Target, the BppU N-terminal domain-containing protein from Dyadobacter: MPTSTTGPATGLDINVYRGDTMERFIQIKRNGVEEQLSDHQFRMQVRSASVVIIELTTDPNGGITFEQTPGGVLALVIDAAKMSTLNPGTYQFDMQQTYAVTGKVKTRFRGTCTITDDVTKPLS

Starting binder, a nanobody (VHH): EVQLVESGGGVVQPGGSLRLSCVASRITLSDHDVAWYRQTPGNQRDWLATILTEDVIVYADSVKGRFTVSRDNAKNTVYLQMNSLRPEDTALYYCRDENDGYWGQGTLVTVSS

Modelled complex:
């Protein structure tokens, strides 16, 4: 169960049903200003402890694409078939940006991904 | 003690625009995740967008490209700019401090011809 309590910003909480397509649109700016994201690489790992459950990248067919309208937006997609293979539970993730020219890596956000079974069950 | 206040709602024609504000007191929003939700009678609140930092904003598919979120840290305020409004956008709009779970009281947006 992800905590909803105090501390520094916990980042994005993604809640999805097992078997649903997960789709989110992430606007990334630089110092408050829209920028062209195609100059960068993006990578997101969803983990259970030390195990990577899902990895999304801007590589071809990697699950992260660059939207044209509006500019400066990433589309993150995990299709329903892939979602169906995942165990219910709460997982951690972060999104990293790699600047193509410098090779610098910056974590842009972190969060939790909670996957709920399609069959509704009481929380315990 | 902590209070989030939404404002800027009103009546607008389809295709129109509105800008909503969420002003906080007794907390500083600049390092918090702030989200916008909307609710129609008899339904659960629908998540629309979350601003994580001034540089990272997440949108639901239904509002992508039409709504934008920004913040003004000097005014402790988060904005929802709504463009290309449709009748199905008619709802009570709420902001929420995602770090601590506080809700505003809502501001009503009506889109009708």
């Amino acid at each position: 169960m992800p905590t909803s309590t105090t501390g520094p910003a916990t980042g994005l909480d993604i809640n999805v049903y097992r078997g649903d397509t997960m789709e989110r649109f992430i606007q990334i700016k630089r110092n408050g200003v829209e920028e062209q994201l195609s100059d960068h690489q993006f990578r997101m790992q969803v983990r259970s402890a030390s195990v990577v459950i899902i990895e999304l990248t801007t590589d071809p067919n990697g699950g992260i694409t660059f939207e044209q309208t509006p500019g400066g937006v990433l589309a993150l997609v995990i299709d329903a078939a892939k979602m169906s293979t995942l165990n219910p539970g709460t997982y951690q993730f972060d999104m990293q940006q790699t600047y193509a020219v410098t090779g610098k890596v910056k974590t842009r956000f972190r969060g939790t991904c909670t996957i709920t079974d399609d069959v509704t069950k009481p929380l315990s | 003690e902590v209070q989030l206040v939404e404002s800027g709602g009103g009546v607008v024609q389809p295709g129109g625009s509105l800008r909503l504000s969420c002003v906080a007191s007794r907390i500083t929003l600049s390092d918090h995740d702030v989200a916008w939700y909307r609710q129609t009678p008899g339904n659960q609140r629908d998540w629309l967008a979350t601003i994580l930092t001034e540089d990272v904003i997440v949108y639901a598919d239904s509002v992508k490209g039409r709504f934008t979120v920004s913040r003004d840290n000097a005014k402790n305020t988060v904005y929802l700019q709504m463009n290309s409004l449709r009748p199905e956008d008619t709802a009570l709009y709420y902001c929420r401090d995602e770090n601590d779970g506080y809700w505003g009281q809502g501001t009503l947006v009506t889109v009708s011809s």

The site is formed by the target's strand from Glu23 to Ile28, the following loop from Lys29 to Gly32, the segment from Ala9 to Leu12, and nearby Glu67, Arg108 and Phe109. Both chains are numbered sequentially as shown, without an antibody numbering scheme. All structures and effects on binding described here are computed predictions, not laboratory measurements.

The nanobody lays its CDR2 along the target strand. Binder residues Asp55, Ile57 and Tyr59 make backbone hydrogen bonds with target Lys29, Gln27 and Phe25, respectively, much as one strand pairs with another in a sheet. Binder Leu52, Val56 and Val58 cover a hydrophobic patch that includes target Leu12, Ile26 and Phe109. Salt bridges join binder Asp55 to target Arg108 and binder Lys64 to target Glu67. Every mutation below is in the binder, and each mutant is made from, and compared with, the best design so far.

Glu54→Leu, in CDR2, is predicted to bind far worse. The glutamate only grazes target Lys29, Asn31 and Gly32, yet with leucine the nanobody no longer takes up a reliable position. Such light contacts do not explain so large a loss. One possibility is that a hydrophobic group is poorly suited to this polar surrounding.

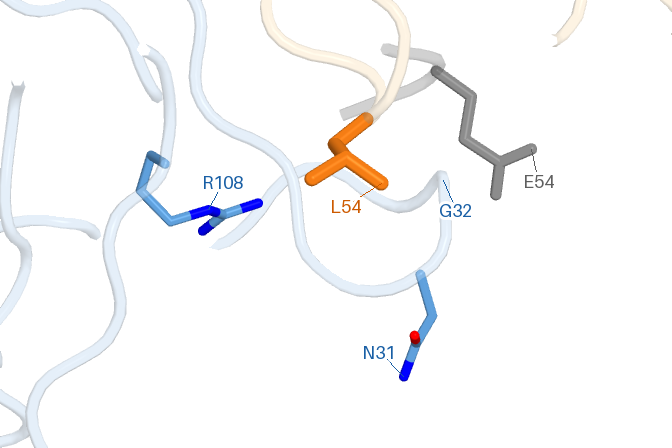
Glu54→Leu laid onto the earlier pose near target Asn31, Gly32 and Arg108, with the old side chain gray, the new one orange and target residues blue. Here and below, any dashes link polar atoms that lie close in one sampled model; only those that persist from model to model count as bonds in the text.

With Asp33→Thr, in CDR1, the modelled interaction gets stronger. The aspartate merely brushes target Thr10, Gly11 and Leu12, whereas threonine forms a hydrogen bond to the backbone of Thr10. A neutral group that can donate a hydrogen bond probably suits this exposed backbone better than a carboxylate does. Binder Leu52 gains contact with target Thr10 and binder Val56 with target Ala9, although binder Tyr59 loses a hydrogen bond to target Gln27. Thr33 is carried forward.

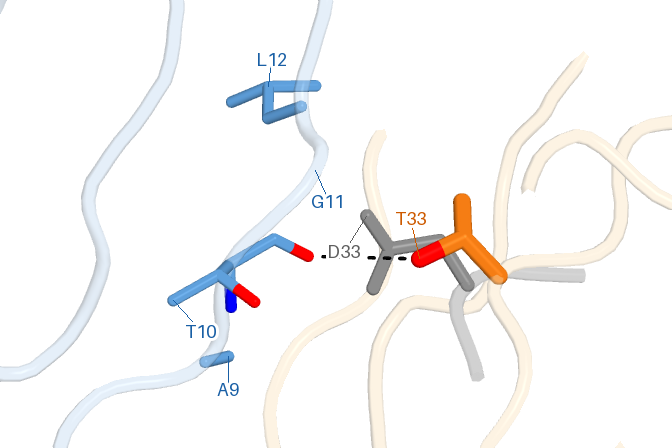
Asp33→Thr beside target Ala9, Thr10, Gly11 and Leu12.

Thr33→Phe/Thr53→Glu/Tyr59→Ile is predicted to be highly damaging. Before the change, binder Thr33 bonds to the backbone of target Thr10, Thr53 rests on target Ala9, and Tyr59 pairs with target Phe25. Afterwards no dependable complex emerges. Phenylalanine cannot supply the side-chain hydrogen bond, and glutamate brings a charge next to a methyl group, but the three effects cannot be separated.

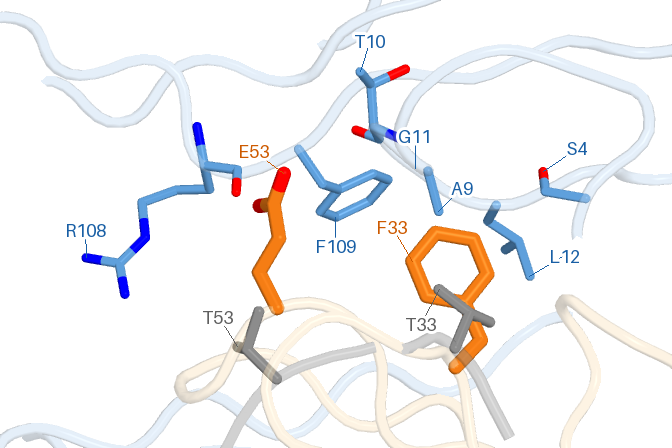
Thr33→Phe and Thr53→Glu with target Ala9 to Leu12, Arg108 and Phe109.

For Leu52→Ser/Val58→Gly/Tyr59→Leu, predicted affinity decreases sharply, and the binding mode becomes uncertain. Binder Leu52 had covered target Ala9, Thr10 and Leu12, while Val58 had touched target Leu12, Arg24 and Ile26. Serine and glycine remove most of the nonpolar surface around target Leu12, and glycine also loosens the strand. That is a plausible cause, though the change at position 59 may contribute.

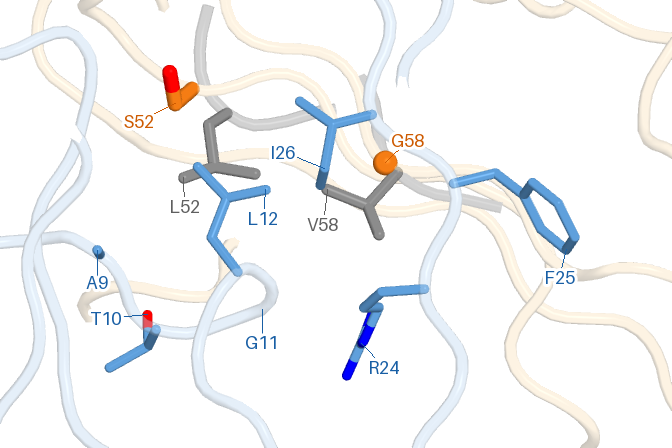
Leu52→Ser and Val58→Gly with target Ala9 to Leu12 and Arg24 to Ile26.

Thr33→Gln/Val56→Ile/Tyr59→Val is predicted to bind better. The longer glutamine keeps the hydrogen bond to the backbone of target Thr10 and adds one to that of Gly11. Isoleucine retains the valine's contacts with target Ala9 and Phe109 and extends to Ile28 and Arg108, suggesting that the extra carbon fills available space. Val59 preserves the backbone pairing with target Phe25 and also packs against that residue.

Elsewhere, binder Ile57 gains contact with target Lys29, and framework Thr68 forms a hydrogen bond with target Gln27. Binder Trp47 and Val58 leave target Arg24, and binder Leu52 leaves target Thr10. This mutant alone cannot show which mutation matters most, and all three are carried forward.

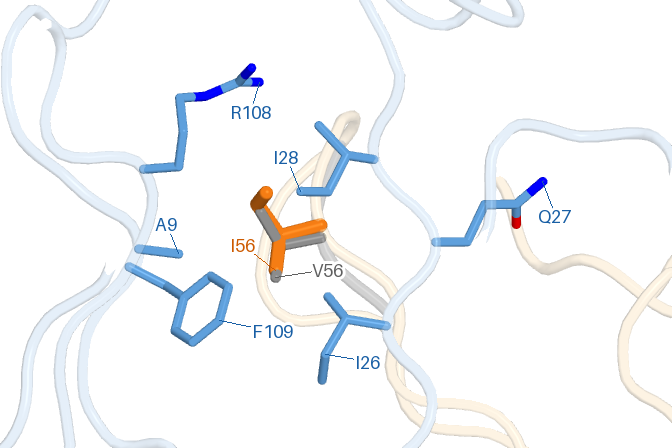
Val56→Ile among target Ala9, Ile26, Gln27, Ile28, Arg108 and Phe109.

The reversion Val59→Tyr is expected to hurt badly. The backbone pairing with target Phe25 survives, but the packing on Phe25 disappears, as does the hydrogen bond from binder Thr68 to target Gln27. Binder Trp47 and Val58 return to target Arg24, evidently without making up the loss. This single mutation shows that the prediction prefers valine to tyrosine in this background, perhaps because the compact side chain lets the framework settle against the target strand. Val59 stays.

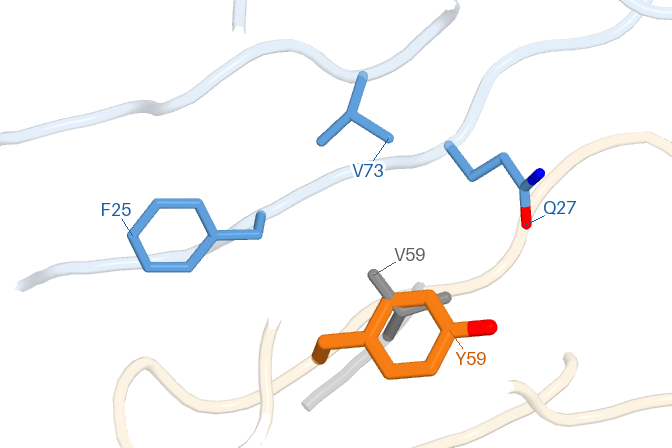
Val59→Tyr near target Phe25, Gln27 and Val73.

The modelled interaction gets much weaker with Leu52→Arg/Thr53→Asn/Ile56→Val. All three original side chains touch target Ala9, with Leu52 also reaching target Leu12 and Ile56 reaching target Ile28, Arg108 and Phe109. The mutant cannot be placed with any certainty. Valine at position 56 was compatible with a defined complex earlier, so suspicion falls more on the other two mutations, particularly the charged arginine on a nonpolar patch.

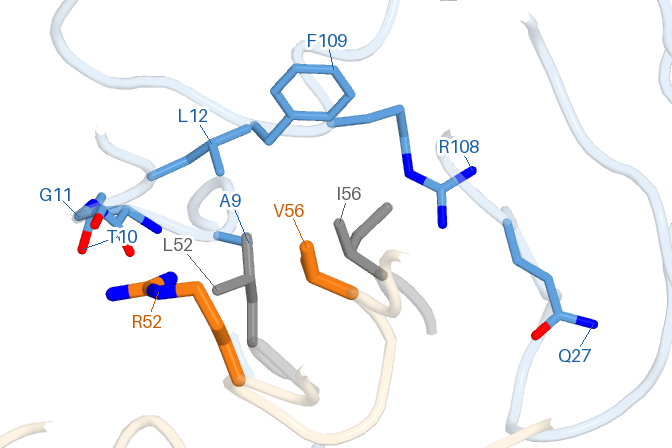
Ile56→Val and Leu52→Arg laid onto the earlier pose, with target Ala9 to Leu12, Arg108 and Phe109.

Gln33→Asn/Glu54→Asp/Val58→Tyr is predicted to bind far worse, and it yields no trustworthy arrangement of the two chains. Shortening binder Gln33 may pull its amide away from the backbone of target Thr10 and Gly11, and shortening Glu54 may cost its contact with target Gly32. Tyrosine puts a large ring where valine fitted against target Leu12 and Ile26. Crowding is a reasonable guess, but no mutation is isolated.

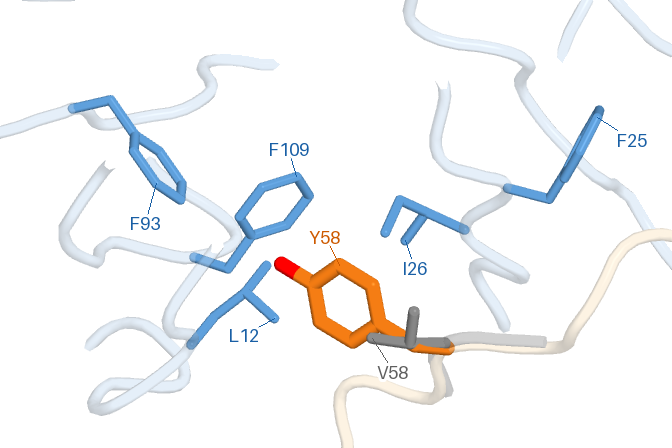
Val58→Tyr laid onto the earlier pose, with target Leu12, Phe25, Ile26, Phe93 and Phe109.

Predicted affinity decreases steeply for Leu52→Val/Asp55→Ser/Ile57→Lys, which has no settled binding mode. Binder Asp55 had nestled against target Lys29, Arg30 and Asn31, with hydrogen bonds to the backbone of Asn31 and Gly32. Serine is shorter and lacks the negative charge. Lysine at position 57 adds a positive charge where isoleucine lay on target Gln27 and Lys29, and valine at 52 has less reach toward target Ala9 and Leu12. Any of these could contribute.

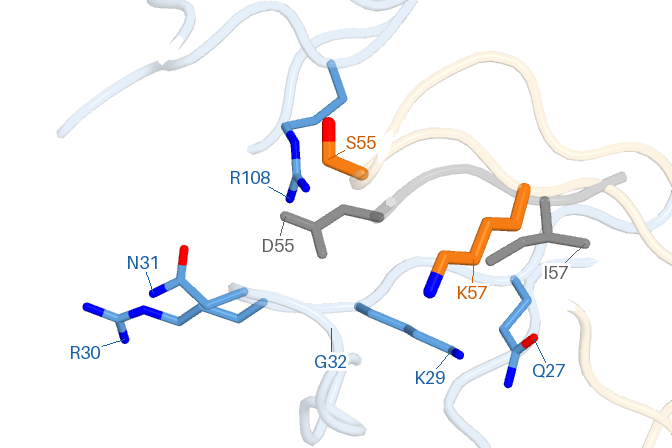
Asp55→Ser and Ile57→Lys laid onto the earlier pose, with target Gln27, Lys29 to Gly32 and Arg108.

Glu54→Val/Ile57→Tyr/Val58→Ile is expected to hurt severely. The earlier contacts of binder Glu54 with target Gly32, Ile57 with target Gln27 and Lys29, and Val58 with target Leu12 and Ile26 give way to an ill-defined complex. As with leucine before, position 54 turns hydrophobic, which might be enough. The larger side chains at 57 and 58 could also disturb the strand pairing.

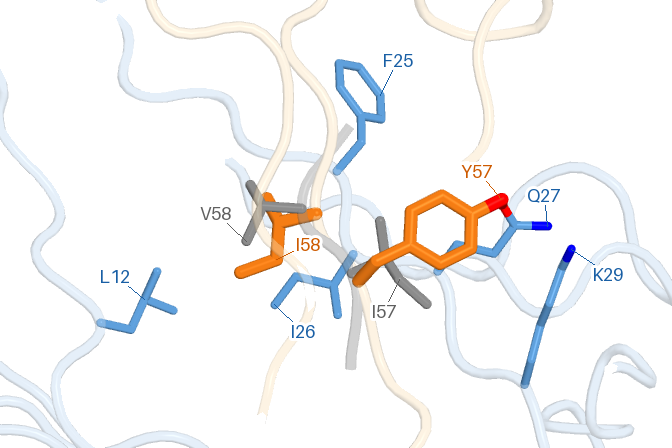
Ile57→Tyr and Val58→Ile with target Leu12, Phe25, Ile26, Gln27 and Lys29.

Asp55→Tyr on its own is predicted to be very damaging, leaving the nanobody without a reliable position. Aspartate pairs through its backbone with target Lys29 and makes further hydrogen bonds to the backbone of Asn31 and Gly32. A small carboxylate is well suited to accept bonds from the backbone amides of a turn, especially with basic residues nearby. Tyrosine probably neither fits that space nor reproduces those bonds.

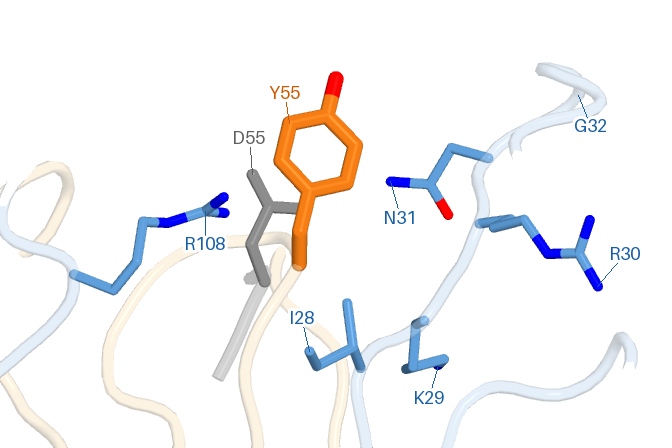
Asp55→Tyr with target Ile28 to Gly32 and Arg108.

With Gln33→Asp/Glu54→Asp/Ile56→Val, the modelled interaction again gets far weaker, and no convincing complex forms. The mutant gives up the glutamine that bonded to target Thr10 and Gly11 and trims the isoleucine that reached target Ile28 and Arg108. However, Asp33 and Val56 both belong to the starting design, which does adopt a defined pose. This casts suspicion on Asp54, in place of the glutamate that touched target Gly32, without proving it responsible.

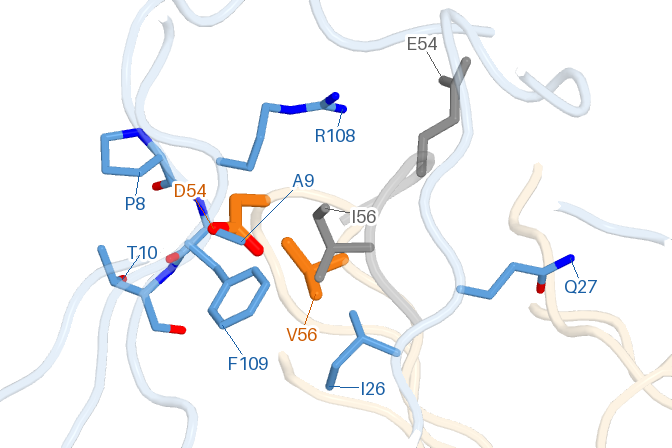
Ile56→Val and Glu54→Asp laid onto the earlier pose, with target Pro8 to Thr10, Ile26, Arg108 and Phe109.

Thr53→Ile is predicted to bind much worse. Threonine packs against target Ala9, while the isoleucine mutant has no well-defined placement. That contact alone does not account for the result, since isoleucine could also cover an alanine. The threonine's small size or its hydroxyl may help shape CDR2, which would fit the poor showing of the mutants containing glutamate or asparagine here.

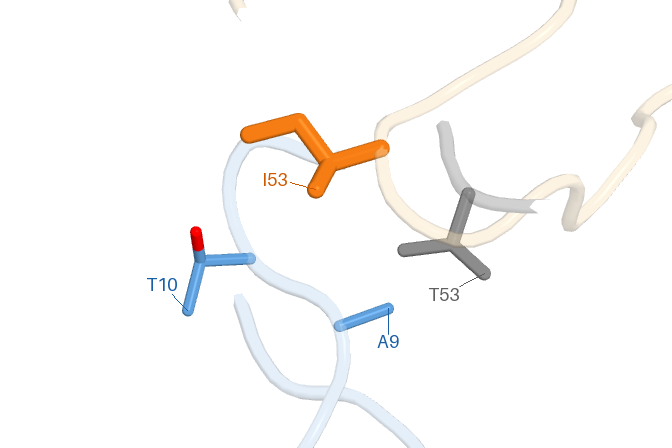
Thr53→Ile next to target Ala9 and Thr10.

Ile57→His brings a large decrease in predicted affinity, and the binding mode is no longer clear. Binder Ile57 pairs with the backbone of target Gln27 and lies against Gln27 and Lys29. Histidine has the same backbone groups, so the difference presumably lies in the side chain. A branched aliphatic residue favors an extended strand and can pack on the carbon stems of glutamine and lysine, which a polar ring may do less well.

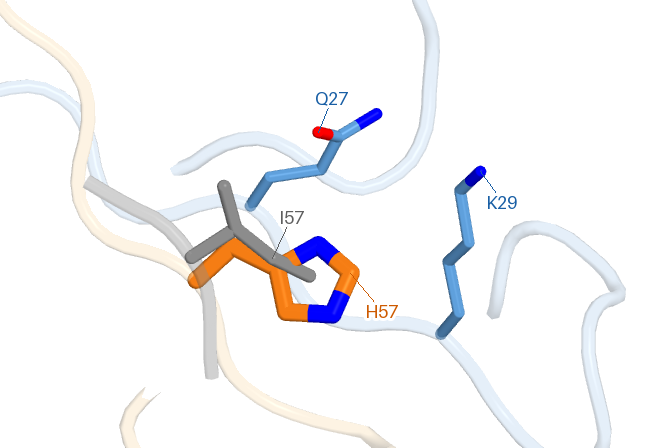
Ile57→His beside target Gln27 and Lys29.

Leu52→Glu/Thr53→Met/Val58→Ile is expected to hurt greatly, with no credible complex predicted. Glutamate introduces a charge where leucine covered target Ala9 and Leu12. Methionine replaces the small threonine against target Ala9, and isoleucine adds bulk against target Leu12 and Ile26. The loss agrees with the earlier mutants at positions 52 and 53, but says little about Ile58 by itself.

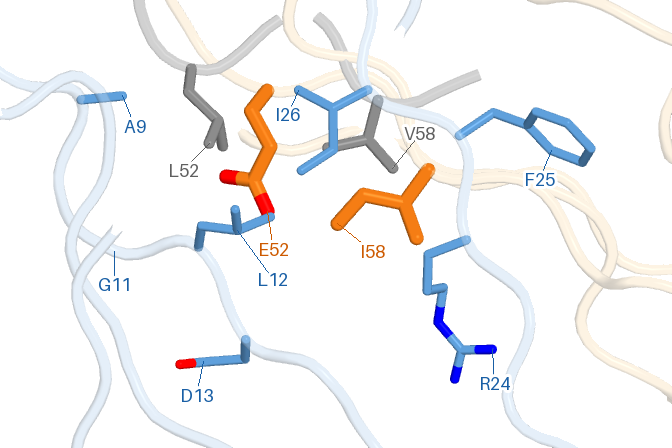
Val58→Ile and Leu52→Glu with target Ala9, Gly11 to Asp13 and Arg24 to Ile26.

Ser30→Asp/Val58→Pro/Asp100→Leu is predicted to be advantageous. Neither binder position 30, in CDR1, nor position 100, in CDR3, makes a persistent contact with the target before or after. Proline keeps the contact with target Leu12 but loses that with Ile26, and binder Gln33 loses its hydrogen bond to target Gly11. The contacts therefore do not explain the gain. Proline may stiffen the strand while its neighbors supply the backbone pairing, but the other mutations could equally act indirectly. All three are kept.

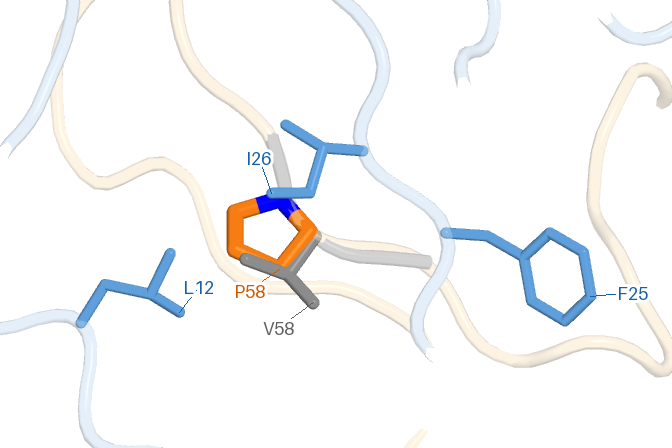
Val58→Pro with target Leu12, Phe25 and Ile26.

This mutant is the best design overall. It has a confidently modelled interface and is predicted to bind far better than the start, from which it differs by Ser30→Asp/Asp33→Gln/Val56→Ile/Val58→Pro/Tyr59→Val/Asp100→Leu.

Final binder sequence: EVQLVESGGGVVQPGGSLRLSCVASRITLDDHQVAWYRQTPGNQRDWLATILTEDIIPVADSVKGRFTVSRDNAKNTVYLQMNSLRPEDTALYYCRDENLGYWGQGTLVTVSS

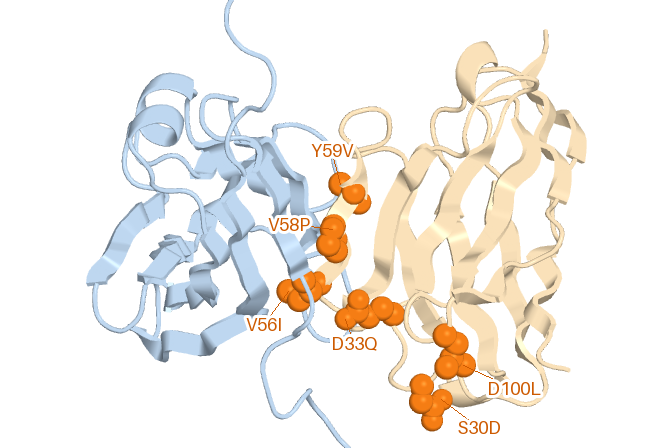
The whole final complex, with the target pale blue, the binder pale orange and the side chains that differ from the start as orange spheres.

For this target, the predictions favor a CDR2 that pairs through binder positions 55, 57 and 59 with the backbone of target Lys29, Gln27 and Phe25. They prefer aspartate at 55, which engages the Lys29 to Gly32 loop and forms a salt bridge with target Arg108, and branched aliphatic residues at the other two positions, isoleucine at 57 and valine at 59. The favored designs cover the hydrophobic patch with leucine at 52 and a compact valine or proline at 58 against target Leu12, and with isoleucine at 56 against target Ala9, Ile28 and Phe109. At 33, they use a neutral hydrogen-bonding side chain, threonine or glutamine, to meet the backbone of target Thr10. The framework adds support through binder Lys64 with target Glu67 and binder Thr68 with target Gln27 and Lys29.

The predictions also favor leaving binder Thr53 and Glu54 alone, despite their modest contacts. The clearest things to avoid are isoleucine at 53, leucine at 54, tyrosine at 55 or 59, and histidine at 57. Polar or charged residues at 52 and glycine or tyrosine at 58 also look unfavorable, though that evidence comes only from combined mutations.